Side-chain swaps in an antibody Fv against a putative Se/S carrier protein

The target was a putative Se/S carrier protein-like domain-containing protein from Eubacteriales.

Target sequence: MDCLGIMESGNYVYKLCSILEKKGYVFEVVSVPCHIAKSGCGYCLKFPEEYMDLVVNEAYVNKMPILEIYQVKPGFKKNKYTLIK

Starting VH and VL, each numbered sequentially along its chain: VH: QVQLQESGPGLVKPSETLSLTCTVSGGSISGYIWSWIRQPPGKGLEWIGYISDSGTANYNPSLKSRVTISVDTAKNQFSLNLNSVTAADTAVYYCARLDTAEAPSGVEVLVMAVWGQGTPVTVSS VL: DIVMTQSPLSLPVTPGEPASMSCRSSQSLLHSIVGNLLDWYLQKPGQSPQLLIYLASTRFSGVSDRFSGSGSGTNFTLKISRVEAEDVGVYYCMQSLEYPRTFGPGTKVDIK

All structures and effects on binding described here were computed rather than measured, and they may be mistaken.

Round 1. In the VH T56K + VH V107D + VL I33F variant, the predicted bond with the target was far weaker than in the baseline, the starting design. Originally, VH T56 in CDR-H2 had rested against target M52, VH V107 in CDR-H3 against target Y70 and Y81, and VL I33 in CDR-L1 against target I36 and K38. The variant had no reliable placement on the target, so its contacts could not be read. Burying an aspartate beside aromatic rings is usually costly, but any of the swaps could have been responsible. None was kept.

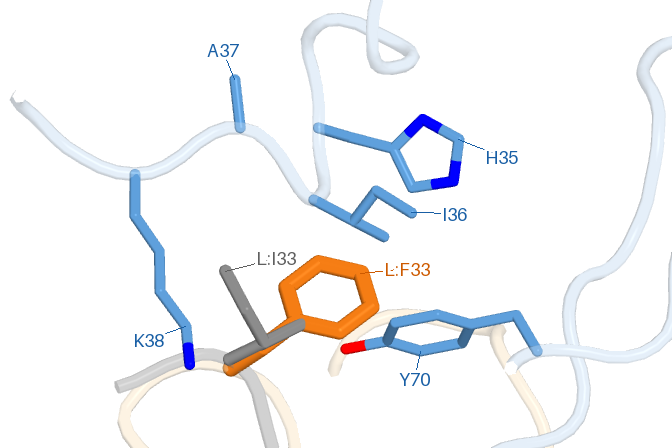
VL I33F beside target H35, I36, A37, K38 and Y70, with the old side chain in gray, the new one in orange and target residues in blue. Each close-up shows one of several predicted models, with close polar atoms joined by dashes; some don't hold up in repeat predictions, and the text doesn't count them.

Round 2. Predicted binding with VH V107R + VL I33W + VL L37F worsened sharply. The swaps replaced the valine lying against target Y70 and Y81, the isoleucine against target I36 and K38, and a CDR-L1 leucine that only grazed target L83. Again no trustworthy complex emerged. Every replacement was larger than the original, so crowding was plausible, although no single position could be blamed. The baseline stayed.

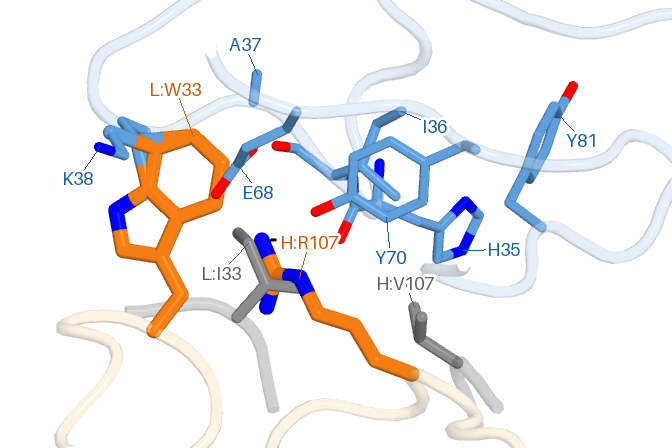
VL I33W and VH V107R near target H35, I36, A37, K38, E68, Y70 and Y81.

Round 3. Applied to this binder, VL H31Y was predicted to be highly detrimental to binding the target. The CDR-L1 histidine had hydrogen-bonded to target E68 and nestled against both E68 and L83, which are strand residues. With tyrosine, the binding pose became uncertain. This lone swap suggested a need for the compact imidazole, since tyrosine carries its hydrogen-bonding group farther out and may not have fitted the same space. VL H31 was retained.

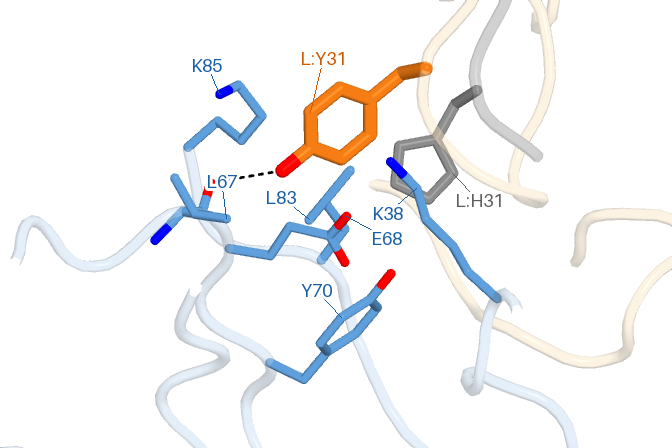
VL H31Y among target K38, L67, E68, Y70, L83 and K85.

Round 4. VH E108D on the target: a probable wash. The CDR-H3 glutamate had formed a salt bridge with target K73, hydrogen-bonded to target T82 and lain against target K80 and T82, while its backbone paired with that of target Y81 and L83. The shorter aspartate lost the K73 bridge and the T82 hydrogen bond, but formed a bridge with K80 and preserved the packing and backbone pairing. Either acid could apparently find a lysine on these strands. The baseline kept glutamate.

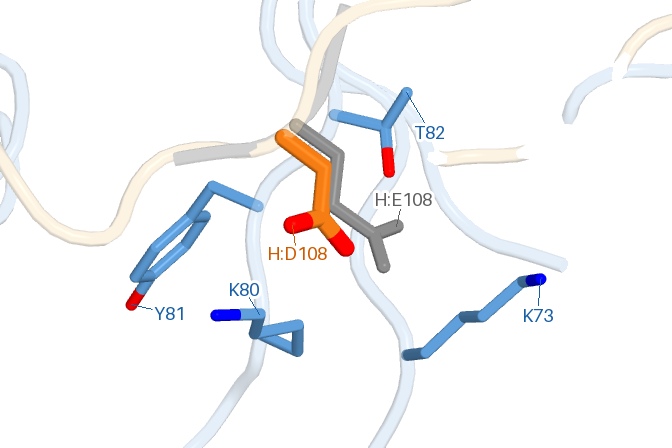
VH E108D with target K73, K80, Y81 and T82.

Round 5. Relative to the baseline, VL Y99P made the modelled interaction neither clearly stronger nor weaker. The CDR-L3 tyrosine had hydrogen-bonded to the backbone of target I84 and leaned on K85, the target's last residue. Proline made no lasting contact, but VH Y50 took up a hydrogen bond to the I84 backbone. That handover may have offset the loss. The swap was not adopted.

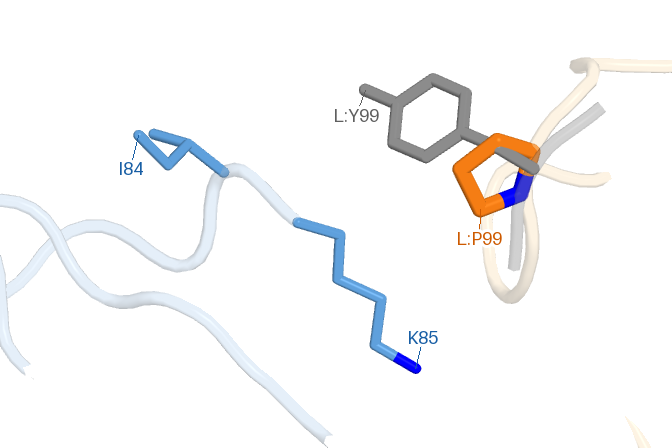
VL Y99P next to target I84 and K85.

Round 6. In the VH L98Y variant, predicted recognition of the target was improved over the baseline. Neither leucine nor tyrosine at this position near the base of CDR-H3 touched the target consistently, so the contacts did not explain the gain. The larger ring may have supported the loop from within the antibody. VH L98Y joined the baseline.

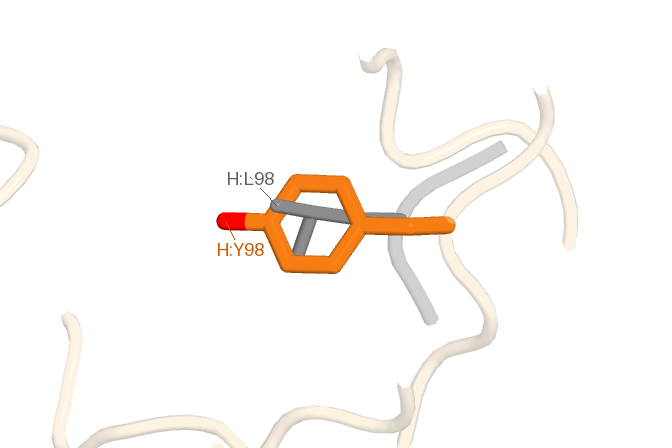
VH L98Y, with no target residue close enough to be drawn.

Round 7. In the VH G106S variant, the computed bond with the target was much weaker than in the baseline. The CDR-H3 glycine had hydrogen-bonded through its backbone to target K80. Serine bonded to target K78 instead, and neighboring VH V107 lost its contact with target H35. Glycine permits backbone angles that other residues disfavor, so adding even a small side chain may have bent the loop out of its preferred shape. Glycine stayed.

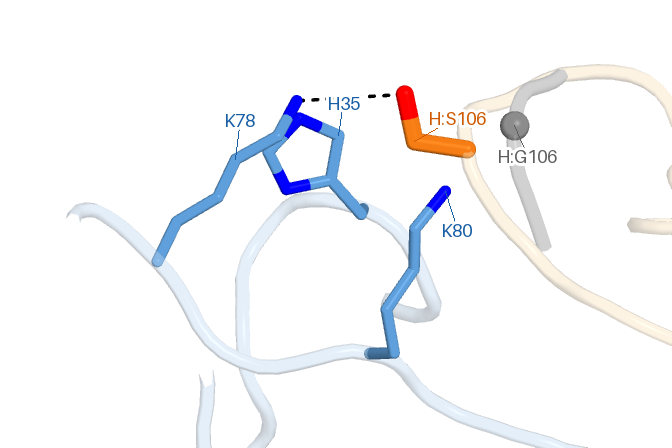
VH G106S near target H35, K78 and K80.

Round 8. Predicted binding with VH S52F improved. The CDR-H2 serine had offered a hydrogen bond to target E49, whereas phenylalanine spread across target E49, M52 and I84. Nearby, VH T56 gave up its contact with M52 and hydrogen-bonded to E49. The ring probably helped by covering a nonpolar patch that serine was too small to fill, while E49 still had a polar partner. VH S52F was carried forward.

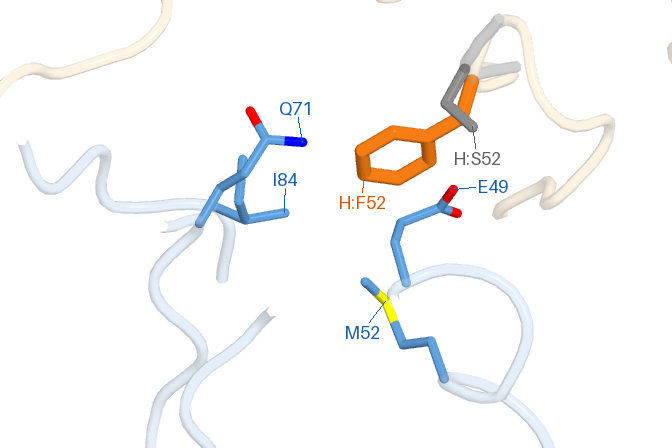
VH S52F with target E49, M52, Q71 and I84.

Round 9. Applied to the new baseline, VH F52L was predicted to be roughly neutral for binding the target. Leucine still touched target E49 but lacked the ring's contacts with target M52 and I84. Its neighbors adjusted: VH T56 traded its E49 hydrogen bond for packing against M52, VH Y50 bonded to the I84 backbone, and VH N58 bonded to target K85. With such compensation, a sizable nonpolar side chain seemed sufficient even without an aromatic ring. Phenylalanine remained.

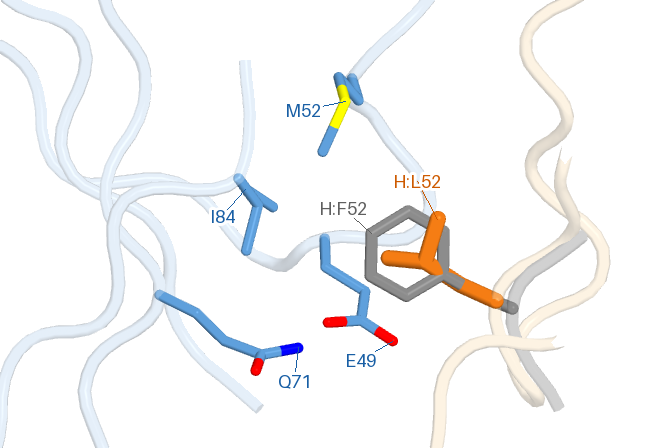
VH F52L with target E49, M52, Q71 and I84.

Round 10. VH A101P on the target: a probable improvement. Neither residue at this CDR-H3 position made a persistent target contact. However, the adjacent VH T100 gained a hydrogen bond to target K73 and settled against target T82, while VH T56 lost its hydrogen bond to target E49. Proline restricts the backbone, and it may have held the loop in a shape that presented T100 to the target's strands. VH A101P entered the baseline.

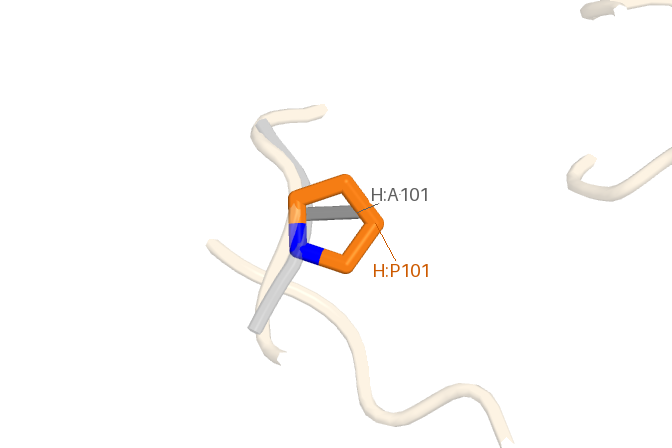
VH A101P, with no target residue near enough to appear.

Round 11. Relative to the baseline, VH T56V left the predicted interaction about as strong as before. Threonine by then only brushed target E49, E50 and M52. Valine, similar in shape but with a methyl in place of the hydroxyl, sat more firmly against the same residues. The closer contact brought no clear benefit, perhaps because this surface was partly acidic and offered a nonpolar group little to gain. The baseline was unchanged.

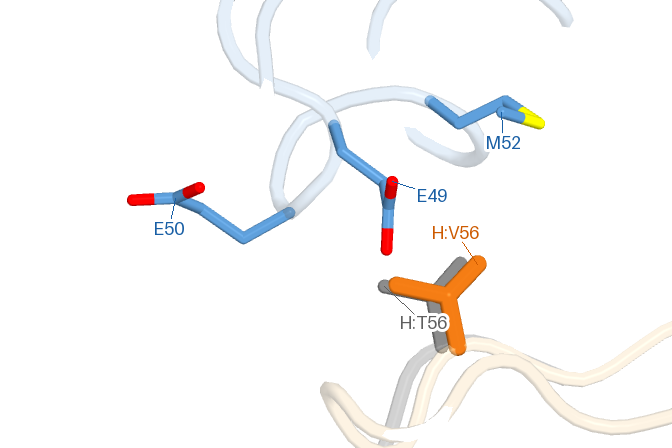
VH T56V beside target E49, E50 and M52.

Round 12. In the VH T56K + VH S105Q + VL S32D variant, modelled recognition of the target was far poorer than in the baseline. VH K56 reached target D53, a helix residue, and formed a salt bridge, where threonine had skimmed target E49, E50 and M52. VL D32 in CDR-L1 turned a faint contact with target K38 into a salt bridge. VH position 105 in CDR-H3 stayed marginally in touch with target H35. These contacts did not account for the decline, though charge pairs often fail to repay the cost of shedding water. The swaps were discarded together.

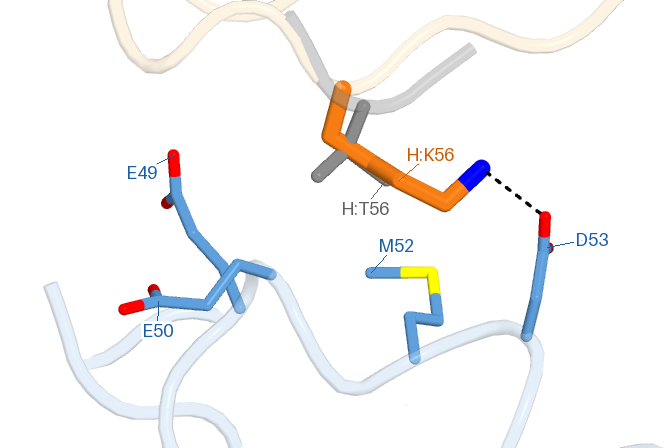
VH T56K near target E49, E50, M52 and D53.

Round 13. In the VH Y50R + VH S54Y + VH T100Y variant, the predicted bond with the target was weaker than in the baseline. In CDR-H2, VH R50 bonded to the backbone of target K85, where tyrosine had only grazed target M52 and I84. VH Y54 lay against target E49 and E50 but lost the serine's hydrogen bond to E49. VH Y100 kept contact with target T82 but lost the threonine's bond to target K73.

Elsewhere, VH T56, VH E108 and VL L37 gained contact with target D53, K80 and K85, respectively, while VH F52 left target E49 and VL Y99 released the backbone of target I84. The lost hydrogen bonds may have outweighed the added packing, but the swaps were not tested separately. None was retained.

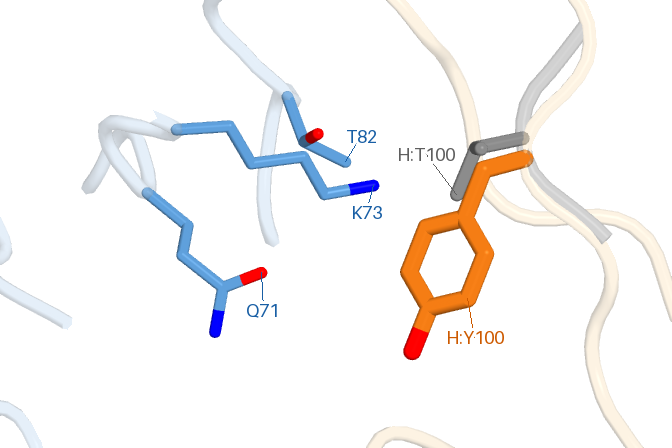
VH T100Y with target Q71, K73 and T82.

Round 14. Predicted binding with VH S105R + VH L110V + VL S32N worsened greatly. VH R105 hydrogen-bonded to the backbone of target C34 and H35, and VL N32 rested against target K38, where each serine had made only a glancing contact. VH L110 in CDR-H3 had sat snugly against target T82 and I84, whereas the shorter valine hardly reached T82, L83 and I84. VH V107 also lost target Y70, while VH T56 gained target M52. Looser packing between CDR-H3 and the strands was a plausible cause, though not an isolated one. The baseline stood.

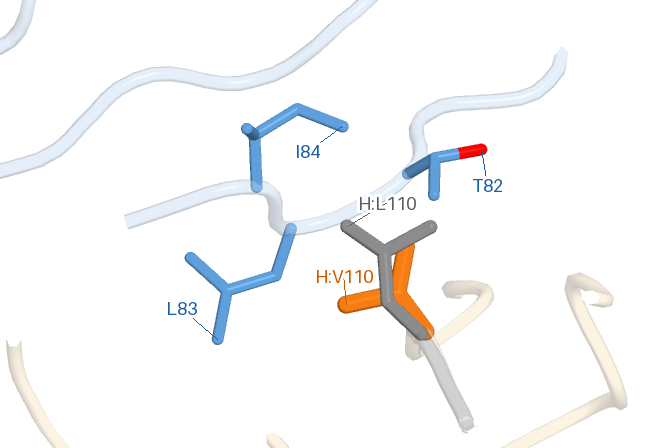
VH L110V beside target T82, L83 and I84.

Round 15. Applied to the baseline, VL Y99H was predicted to be about neutral for binding the target. Histidine preserved the contact with target K85 but not the tyrosine's hydrogen bond to the backbone of target I84, which VL R101 supplied instead. As in round 5, another residue stepped in, suggesting that this bond did not have to come from VL position 99. The swap was set aside.

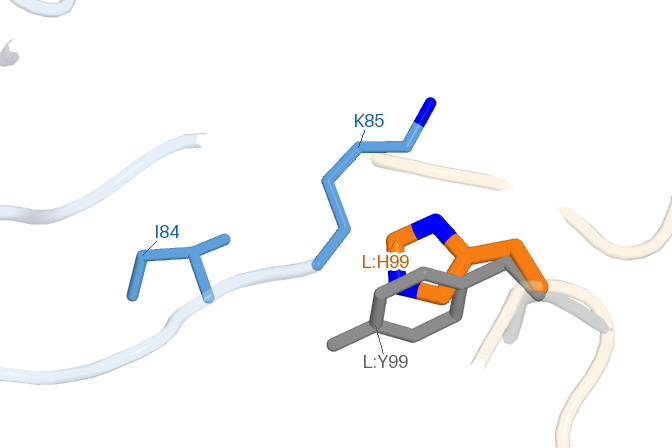
VL Y99H next to target I84 and K85.

Round 16. VH Y50K on the target: probably no real difference. The tyrosine had been in slight contact with target M52 and I84, and lysine merely brushed I84. Little packing was lost and the new charge formed no salt bridge with the target, which may explain the flat result. Tyrosine was kept.

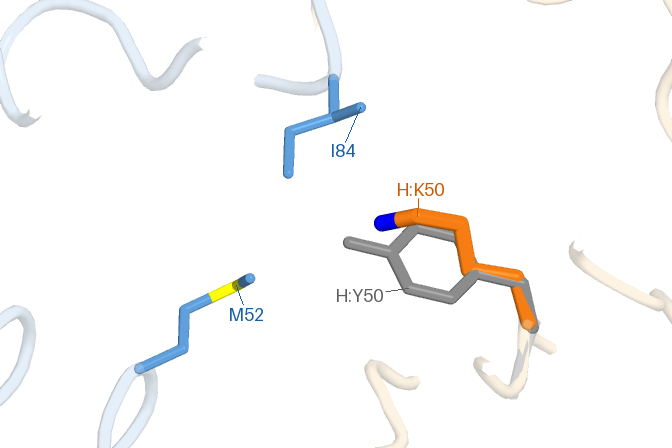
VH Y50K near target M52 and I84.

Round 17. Relative to the baseline, VH T56V + VH A57T + VL Y99K made the predicted interaction stronger. VH V56 fitted against target E49 and M52, which threonine had only skimmed. VH T57 in CDR-H2, like the alanine before it, scarcely touched target D53. VL K99 had no stable target contact, giving up the tyrosine's hold on target I84 and K85.

Other residues engaged target K85: VH Y50 lay against it and hydrogen-bonded to its backbone, and the backbone of VL L97 bonded to it too. This reorganization around the target's C-terminus may have produced the gain. Because VH T56V alone had been neutral in round 11, the benefit presumably required at least one of the other swaps, but their shares were unresolved. All were carried forward.

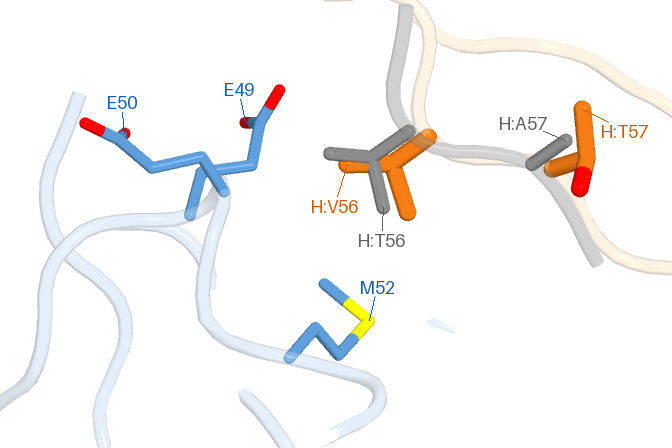
VH T56V and VH A57T near target E49, E50 and M52.

The round 17 design was the best overall. It carried VH S52F + VH T56V + VH A57T + VH L98Y + VH A101P + VL Y99K and was predicted to bind far better than the start, with a confidently modelled interface.

Final VH and VL: VH: QVQLQESGPGLVKPSETLSLTCTVSGGSISGYIWSWIRQPPGKGLEWIGYIFDSGVTNYNPSLKSRVTISVDTAKNQFSLNLNSVTAADTAVYYCARYDTPEAPSGVEVLVMAVWGQGTPVTVSS VL: DIVMTQSPLSLPVTPGEPASMSCRSSQSLLHSIVGNLLDWYLQKPGQSPQLLIYLASTRFSGVSDRFSGSGSGTNFTLKISRVEAEDVGVYYCMQSLEKPRTFGPGTKVDIK

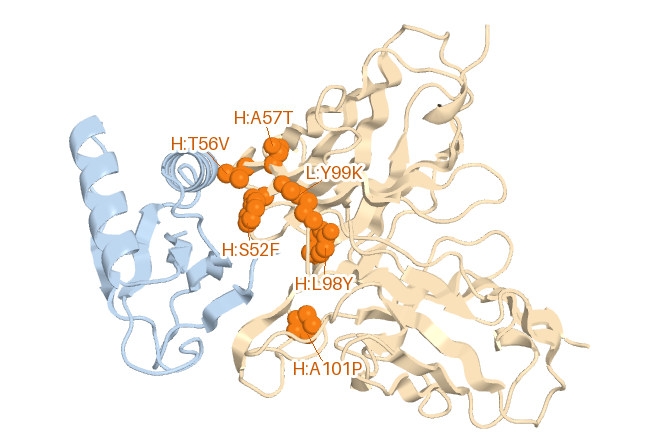
The whole final complex, with the target in pale blue, the binder in pale orange and side chains that differ from the start as orange spheres.

The predictions favored a binder whose CDR-H3 ran along the target's C-terminal strand. An acid at VH 108 paired its backbone with target Y81 and L83 and reached a nearby lysine, while VH E102 bridged to target K80 and the small hydroxyl side chain of VH T100 bonded to target K73. Nonpolar VH V107 and VH L110 covered target Y70, T82 and I84. The loop did best with glycine at VH 106, proline at VH 101 and tyrosine at VH 98, the latter two apparently acting indirectly.

On the flanks, the predictions favored histidine at VL 31 for target E68 and L83, and a large nonpolar residue at VH 52 near target E49, M52 and I84. The best design also had aliphatic VL I33 and VL V34 against target I36 and L83, VH S54 bonded to target E49, and VH Y50, VL L97 and VL R101 bonded to target K85. VL 99 tolerated varied side chains.

The clearest swaps to avoid were VL H31Y and VH G106S, each predicted to be very harmful alone. Charge at VH 107, bulk at VL 33, lysine at VH 56 and a shorter residue at VH 110 were suspect, but appeared only in combinations. Added salt bridges or packing did not by themselves ensure better predicted binding.